Reading mutations in a minibinder against a bacterial DNA-binding protein

The target is a bacterial methylated-DNA-[protein]-cysteine S-methyltransferase DNA binding domain-containing protein: MELQEDLIVDIKVSQVGFFGTSGKMLLPSQAVVATLIAKIPERQIITTDLLRKKLAEQFEVQGTCPVTMKKALRAIAHDATQNVPYWRVIKQNGELMAYYPGGTQEQAALLSKEGFEIDMERKTPRVKNFKSNLIRF

The starting design is a 65-residue minibinder with three helices: MSKKEEYEEYLKFWDFFFIQFYEYLKAKGKIPDDPEKLTSSQLWDLYDSDDDALDEIYELFKAKQ

Here is the predicted structure of the unmutated complex.
Amino acid sequence: MELQEDLIVDIKVSQVGFFGTSGKMLLPSQAVVATLIAKIPERQIITTDLLRKKLAEQFEVQGTCPVTMKKALRAIAHDATQNVPYWRVIKQNGELMAYYPGGTQEQAALLSKEGFEIDMERKTPRVKNFKSNLIRF
Amino acid sequence: MSKKEEYEEYLKFWDFFFIQFYEYLKAKGKIPDDPEKLTSSQLWDLYDSDDDALDEIYELFKAKQ
Repeated sequence: MELQEDLIVDIKVSQVGFFGTSGKMLLPSQAVVATLIAKIPERQIITTDLLRKKLAEQFEVQGTCPVTMKKALRAIAHDATQNVPYWRVIKQNGELMAYYPGGTQEQAALLSKEGFEIDMERKTPRVKNFKSNLIRF
Repeated sequence: MSKKEEYEEYLKFWDFFFIQFYEYLKAKGKIPDDPEKLTSSQLWDLYDSDDDALDEIYELFKAKQ
């Protein structure tokens, strides 16, 4: 598998609606995303929007490409050799990730072992009170 | 294909994705008739919650190459 290098590009006019500003955006490598995920301690979580914000802050840019980041997350989760706590990354609204190995049920099991309460009575499971446990870098 | 060509192809897909994601959402009935009323926050929520759009739009992009 070929790993993509970090790339910084201009935010185009068509993309300003997503970012709310002009400027630069990061197209993060899989390695950079994995390194940040590796820093998430047990019993703490991060949402995808916070992960994007942290990456943008680290590279001193205005945004992080959501497409590249989702591809990186998916690849990290499915690469057994990465050995990083990818399951501690959840959706912006607290929902679990269907594209992780074993789906939302396996992610829920991993998080429950760390003491998180998961609302399983939804179409997509969600971490209860997830904002209380967000990592602070 | 050169690294320059790969980067250019990726950037074309990124531009294509933003346009097509809007059309994808319209086809799914997930956005209002007036697209100017859709906020950045609403777009991020819809993108983040969707599990299929990235793969579907990439297939459309490849078909047009």

The target's site has a nonpolar middle formed by Phe18, Phe19, Met25, Leu27, Cys65, Pro66 and Val67. Around it lie polar residues such as Thr48, Thr68 and Gln92, and positive ones including Lys12, Arg52, Lys70, Lys71, Arg74 and Lys91. Every structure and outcome here is computed, and none is measured. Each trial mutates the incumbent, the best binder so far.

The binder's Ser40 hydrogen-bonds to the backbone of target Phe18, so what does Ser40→Met do? It is predicted to be harmless, and the starting design stays. Methionine rests against target Phe18 and Phe19, which may make up for the lost bond.

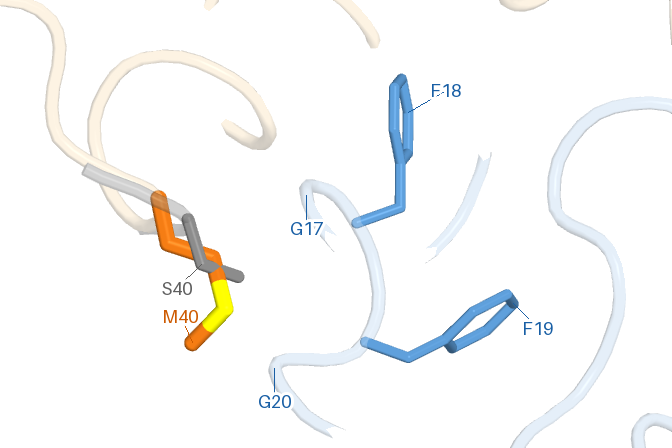
Ser40→Met beside target Phe18 and Phe19, with the old side chain gray, the new one orange and target residues blue. In every panel, a dashed line is a polar contact in that particular model; the text counts only contacts that most of the models share.

The binder's Trp14 hydrogen-bonds to target Gln15 and also lies against target Phe19, Met25, Cys65, Pro66 and Val67. How does Trp14→Leu fare? It comes out far ahead in the prediction and becomes the incumbent. Leucine touches target Leu27, Cys65 and Val67, while the binder's Phe18 now reaches target Phe19. The smaller side chain probably lets the helix settle better into the nonpolar patch, so a long list of contacts need not mean a good fit.

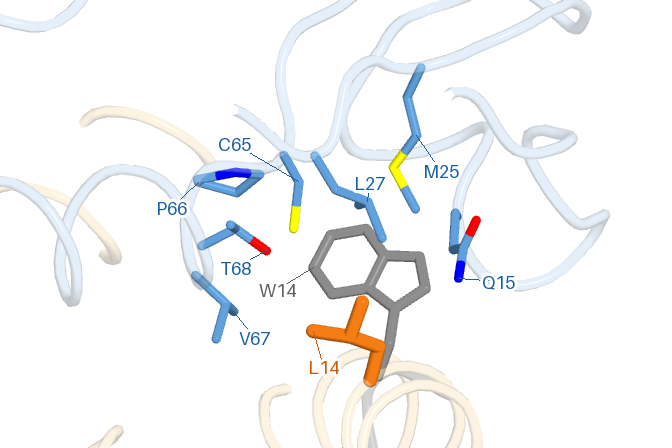
Trp14→Leu among target Gln15, Met25, Leu27, Cys65 and Val67.

Does Met1→Asn matter, at a binder position with no lasting target contact? Predicted binding is about the same, and Met1 stays. Asparagine finds no steady partner either.

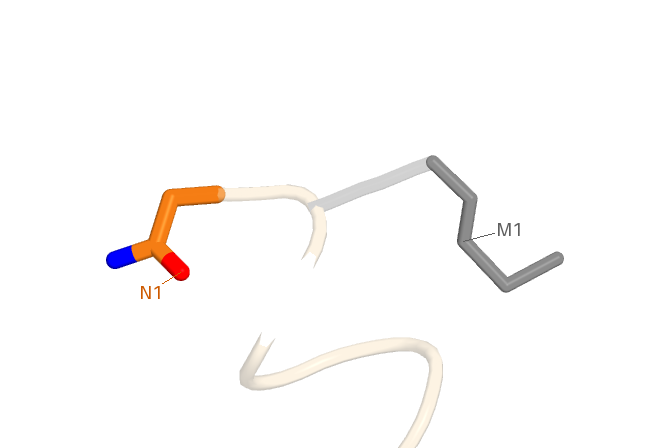
Met1→Asn, with the old binder laid onto the new pose and no target residue near enough to draw.

The binder's Tyr47 lies against target Phe18, Pro66 and Lys70 and hydrogen-bonds to that proline's backbone. What happens when Tyr47→Phe removes its hydroxyl? The designs come out level in the prediction, so tyrosine remains. Phenylalanine keeps the packing, adds target Val67 and bonds through its backbone to target Lys70, suggesting that the ring matters more than the hydroxyl.

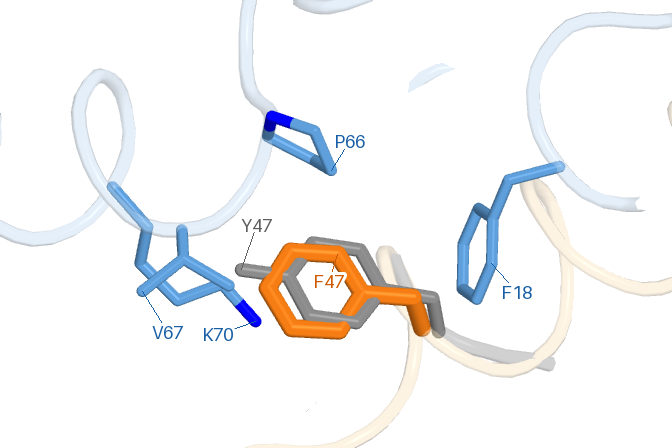
Tyr47→Phe with target Phe18, Pro66, Val67 and Lys70.

What about Ser2→Leu, where the binder's serine has no regular partner on the target? It makes no clear difference to the prediction and is not kept. Leucine meets target Met1, but a contact between chain ends may be too mobile to count.

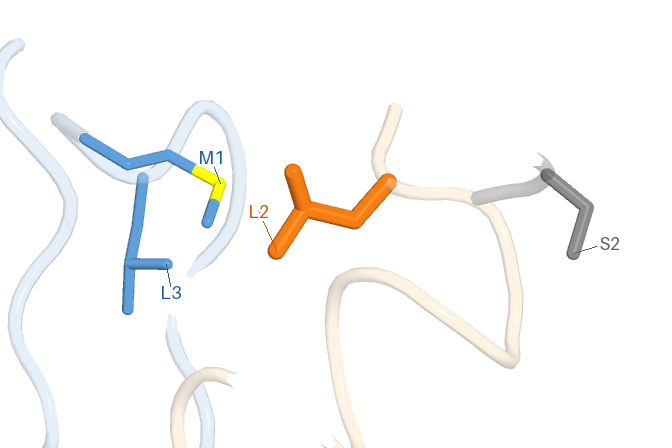
Ser2→Leu near target Met1 and Leu3, with the old binder laid onto the new pose.

Ser40→Ala removes the binder hydroxyl that bonds to the backbone of target Phe18. Does the prediction move? Hardly, and the incumbent stands. Alanine only grazes target Gly17 through Gly20, so, as with methionine, the bond appears dispensable.

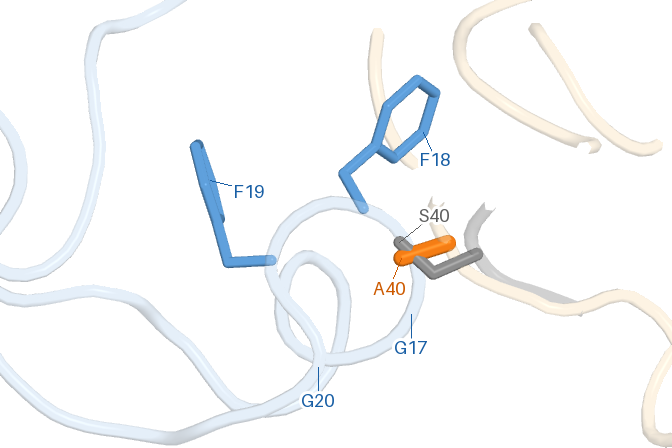
Ser40→Ala beside target Gly17, Phe18, Phe19 and Gly20.

The binder's Phe18 contacts target Gln15, Phe18, Phe19, Cys65 and Pro66. What follows from Phe18→Ile? It is predicted to weaken binding and is dropped. Isoleucine no longer reaches target Cys65 or Pro66, and the binder's Ile19, Phe21 and Ser40 also lose contacts. A shorter, branched side chain apparently cannot span the surface that the ring covers.

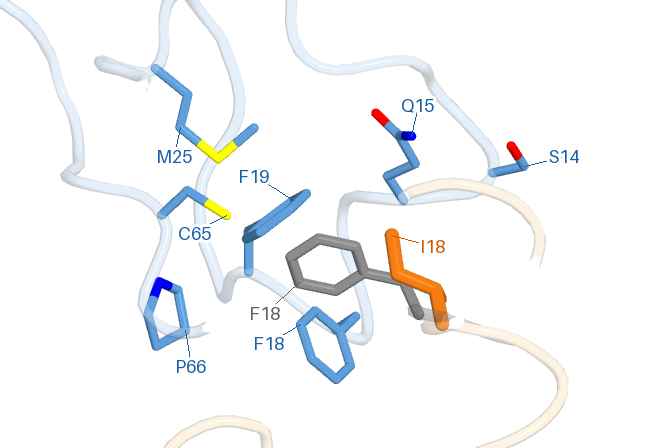
The binder's Phe18→Ile among target Gln15, Phe18, Phe19, Cys65 and Pro66.

How does Leu11→Val do, given that the binder's leucine brushes target Val9 and Leu27? It ties in the prediction, leaving Leu11 in place. Valine only skims target Lys12, so this position seems peripheral.

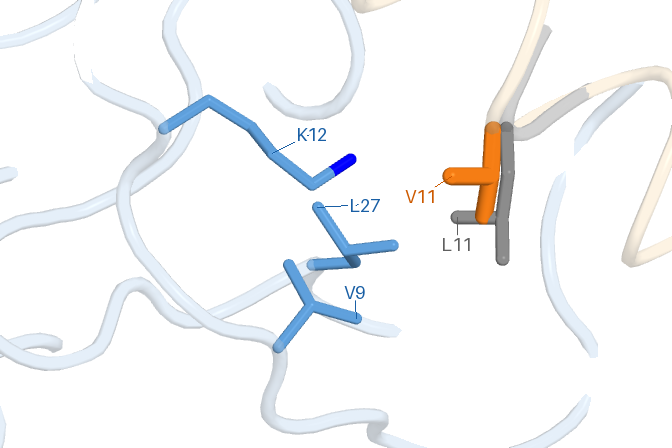
Leu11→Val near target Val9, Lys12 and Leu27.

The binder's Ser49 bonds through its backbone to target Lys91. What does the negative charge of Ser49→Asp bring? It is predicted to be harmless but no help, and serine stays. The backbone bond survives, and any attraction to the lysine may be offset by nearby target Glu95.

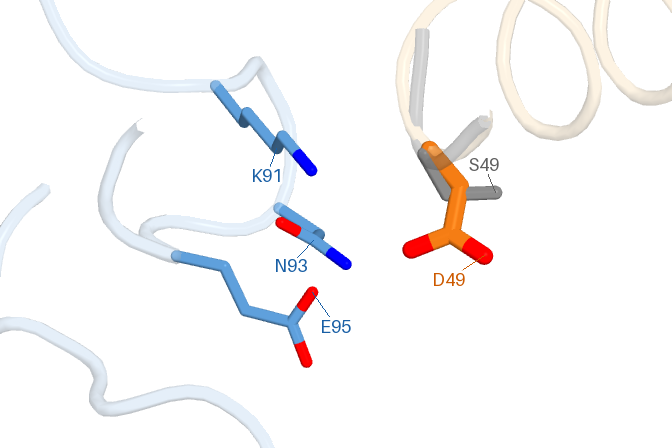
Ser49→Asp with target Lys91, Asn93 and Glu95.

The binder's Tyr10 leans on target Leu3 and Lys71 and hydrogen-bonds to target Thr68. Where does Tyr10→Ser land? It comes out behind in the prediction, so tyrosine is retained. Serine makes no steady target contact. It still has a hydroxyl, but probably lacks the reach and surface that the ring supplies.

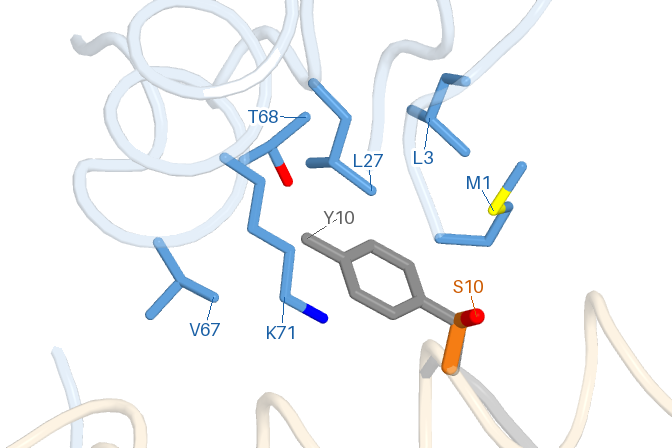
Tyr10→Ser near target Leu3, Leu27, Thr68 and Lys71.

The binder's Asp48 sits against target Lys91 and Gln92, bonding to the latter's backbone and to target Thr48. What is the effect of Asp48→Gln? The mutation is predicted to be harmful and is discarded. Glutamine keeps only the bond to target Thr48, and the binder's Ser49 loses its bond to target Lys91. Either the lost charge or the extra length could be responsible.

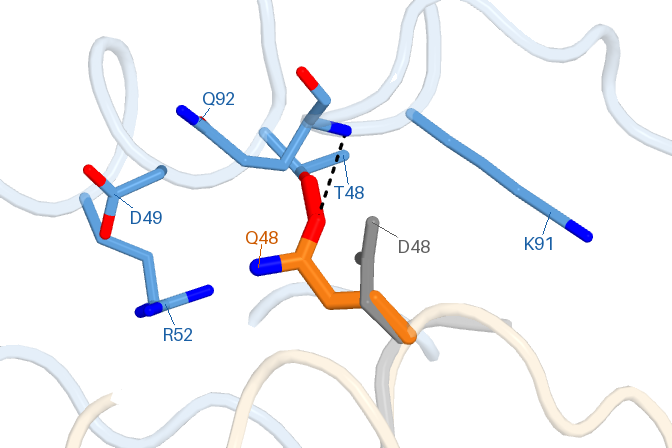
Asp48→Gln among target Thr48, Lys91 and Gln92.

From the same aspartate, with its contacts to target Thr48, Lys91 and Gln92, what does Asp48→Asn do? It draws level in the prediction, and Asp48 stays. Asparagine hydrogen-bonds to target Asp49 instead. Since both amides are neutral, length is the likelier explanation for glutamine's result.

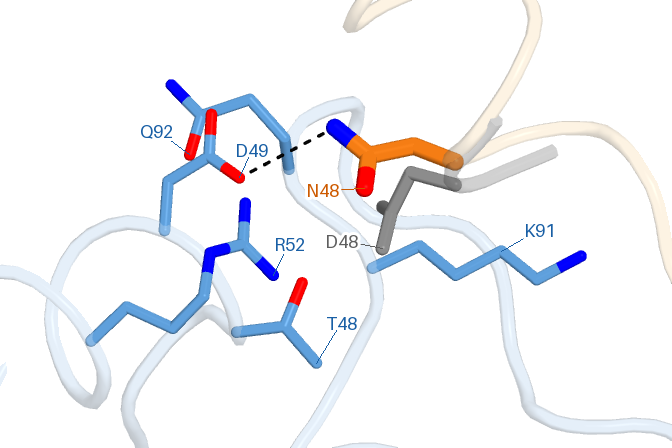
Asp48→Asn among target Thr48, Asp49, Lys91 and Gln92.

The binder's Phe13 lightly touches target Val67, so how is Phe13→Arg received? Predicted binding barely changes, and the incumbent remains. Arginine sits near the like charge of target Lys71, but a flexible side chain at the rim may be able to accommodate that.

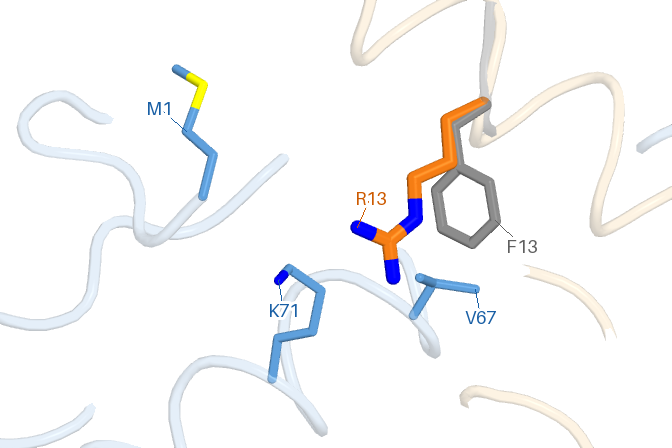
Phe13→Arg near target Met1, Val67 and Lys71.

The binder's Trp44 covers target Phe18, Phe19, Arg52 and Pro66 and hydrogen-bonds to the backbone of target Phe18. What comes of Trp44→Asn? It is predicted to strengthen binding and joins Leu14 in the incumbent. Asparagine keeps the backbone bond and adds a hydrogen bond to target Arg52. Nearby, the binder's Ser40 now rests on target Phe18 and Phe19 and its Ser41 bonds to target Gln92, although its Ser40, Asp45 and Tyr47 lose hydrogen bonds. A compact amide plausibly suits this border between nonpolar and charged surface better than a bulky ring.

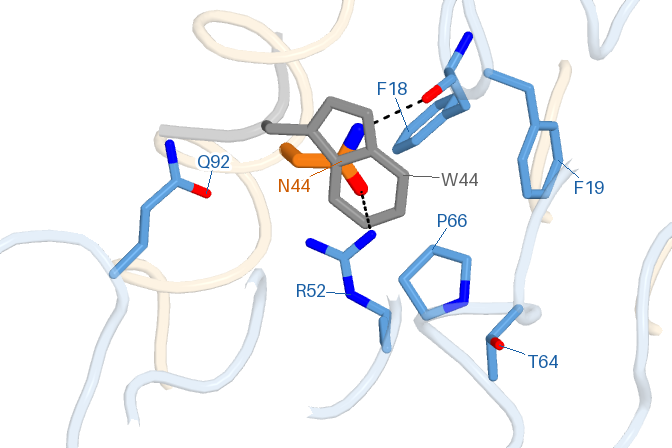
Trp44→Asn with target Phe18, Phe19, Arg52, Pro66 and Gln92.

The binder's Tyr47 now lies against target Pro66, Val67 and Lys70, with its backbone bonded to that lysine. How does Tyr47→Phe fare in this setting? Again it is predicted to be harmless, and again it is not adopted. The contacts are unchanged, supporting the idea that the ring does the work.

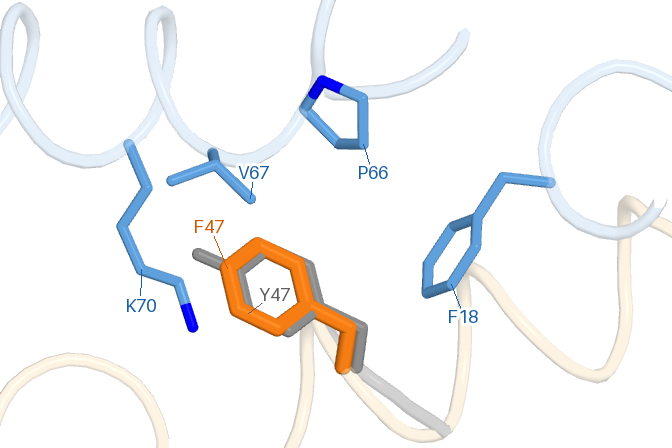
Tyr47→Phe beside target Phe18, Pro66, Val67 and Lys70.

What does Tyr7→Met change, where the binder's tyrosine meets target Leu7? Neither design comes out ahead in the prediction, so Tyr7 stays. Methionine touches target Leu3 and Leu7, and seems to offer an equally suitable nonpolar surface.

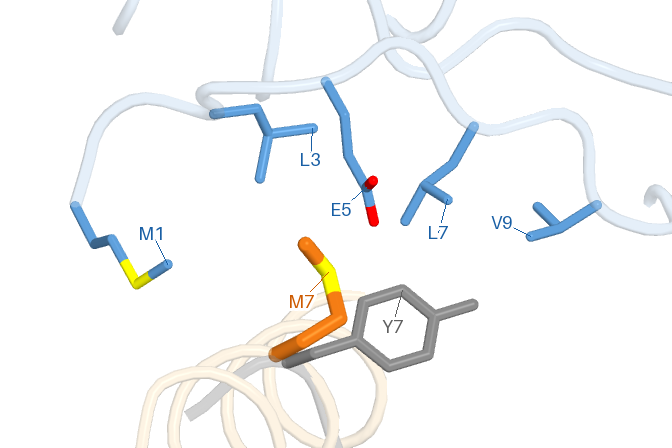
Tyr7→Met near target Leu3, Glu5, Leu7 and Val9.

The binder's Asp15 forms a salt bridge with target Lys12. What happens with Asp15→Phe? The prediction is much the same, and aspartate remains. Phenylalanine only brushes target Lys12, Ser14 and Gln15. The salt bridge may contribute little, as is common where water competes for the charges.

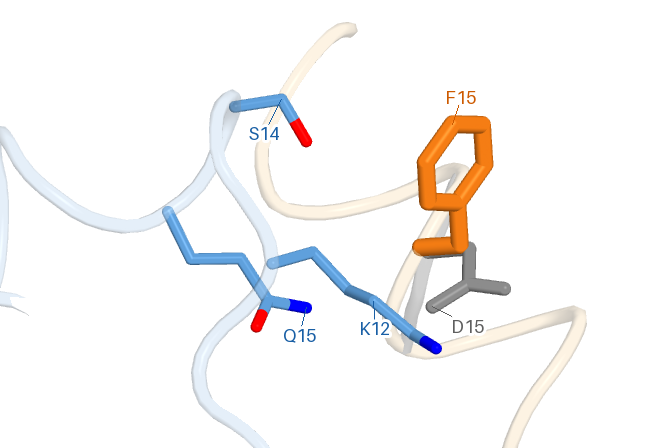
Asp15→Phe beside target Lys12, Ser14 and Gln15.

The binder's Phe21 rests against target Phe18, so what does Phe21→Val do? It is predicted to leave binding about where it is, and the incumbent holds. Valine still reaches the same target ring, which may be all this position requires.

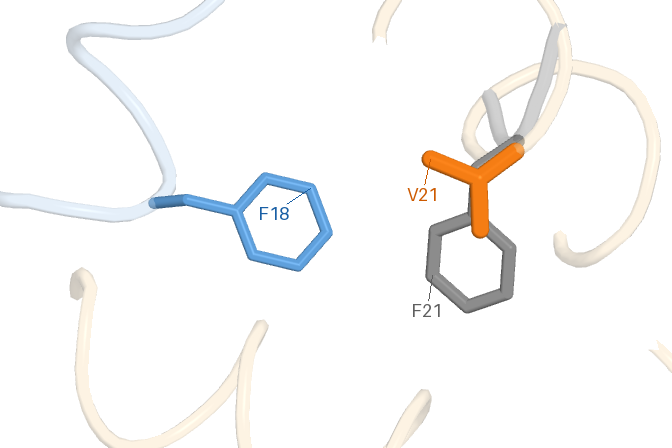
Phe21→Val next to target Phe18.

The best design overall carries Trp14→Leu + Trp44→Asn and comes out far ahead of the start in the prediction, with a confidently modelled interface: MSKKEEYEEYLKFLDFFFIQFYEYLKAKGKIPDDPEKLTSSQLNDLYDSDDDALDEIYELFKAKQ

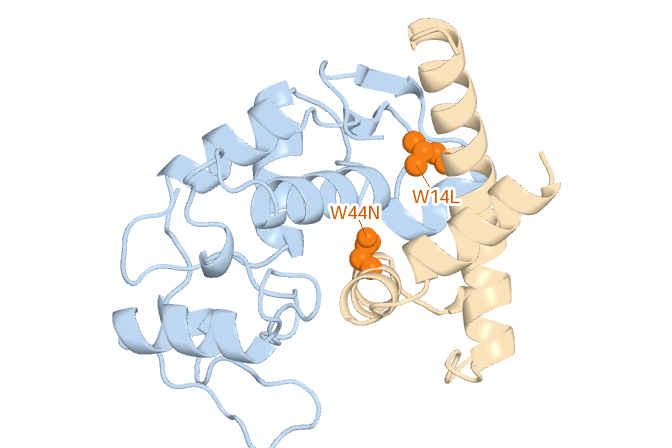
The whole final complex, with the target pale blue, the binder pale orange and side chains that differ from the start as orange spheres.

The predictions favor a binder that covers the target's nonpolar middle with side chains sized to each spot. On the binder, that means leucine at 14 facing target Leu27, Cys65 and Val67, phenylalanine at 18 stretching from target Phe18 to Pro66, and tyrosine at 10 reaching target Thr68 and Lys71. Either tyrosine or phenylalanine serves at 47. At the polar border they favor short hydrogen-bonding side chains: asparagine at binder position 44 toward target Arg52, and aspartate or asparagine at 48.

The binder choices to avoid in these predictions are tryptophan at 14 or 44, isoleucine at 18, serine at 10 and glutamine at 48. Positions 1, 2, 7, 11, 13, 15, 21, 40 and 49 tolerate the substitutions tried without a predicted gain, which suggests that fit at the central positions matters more than an extra contact at the rim.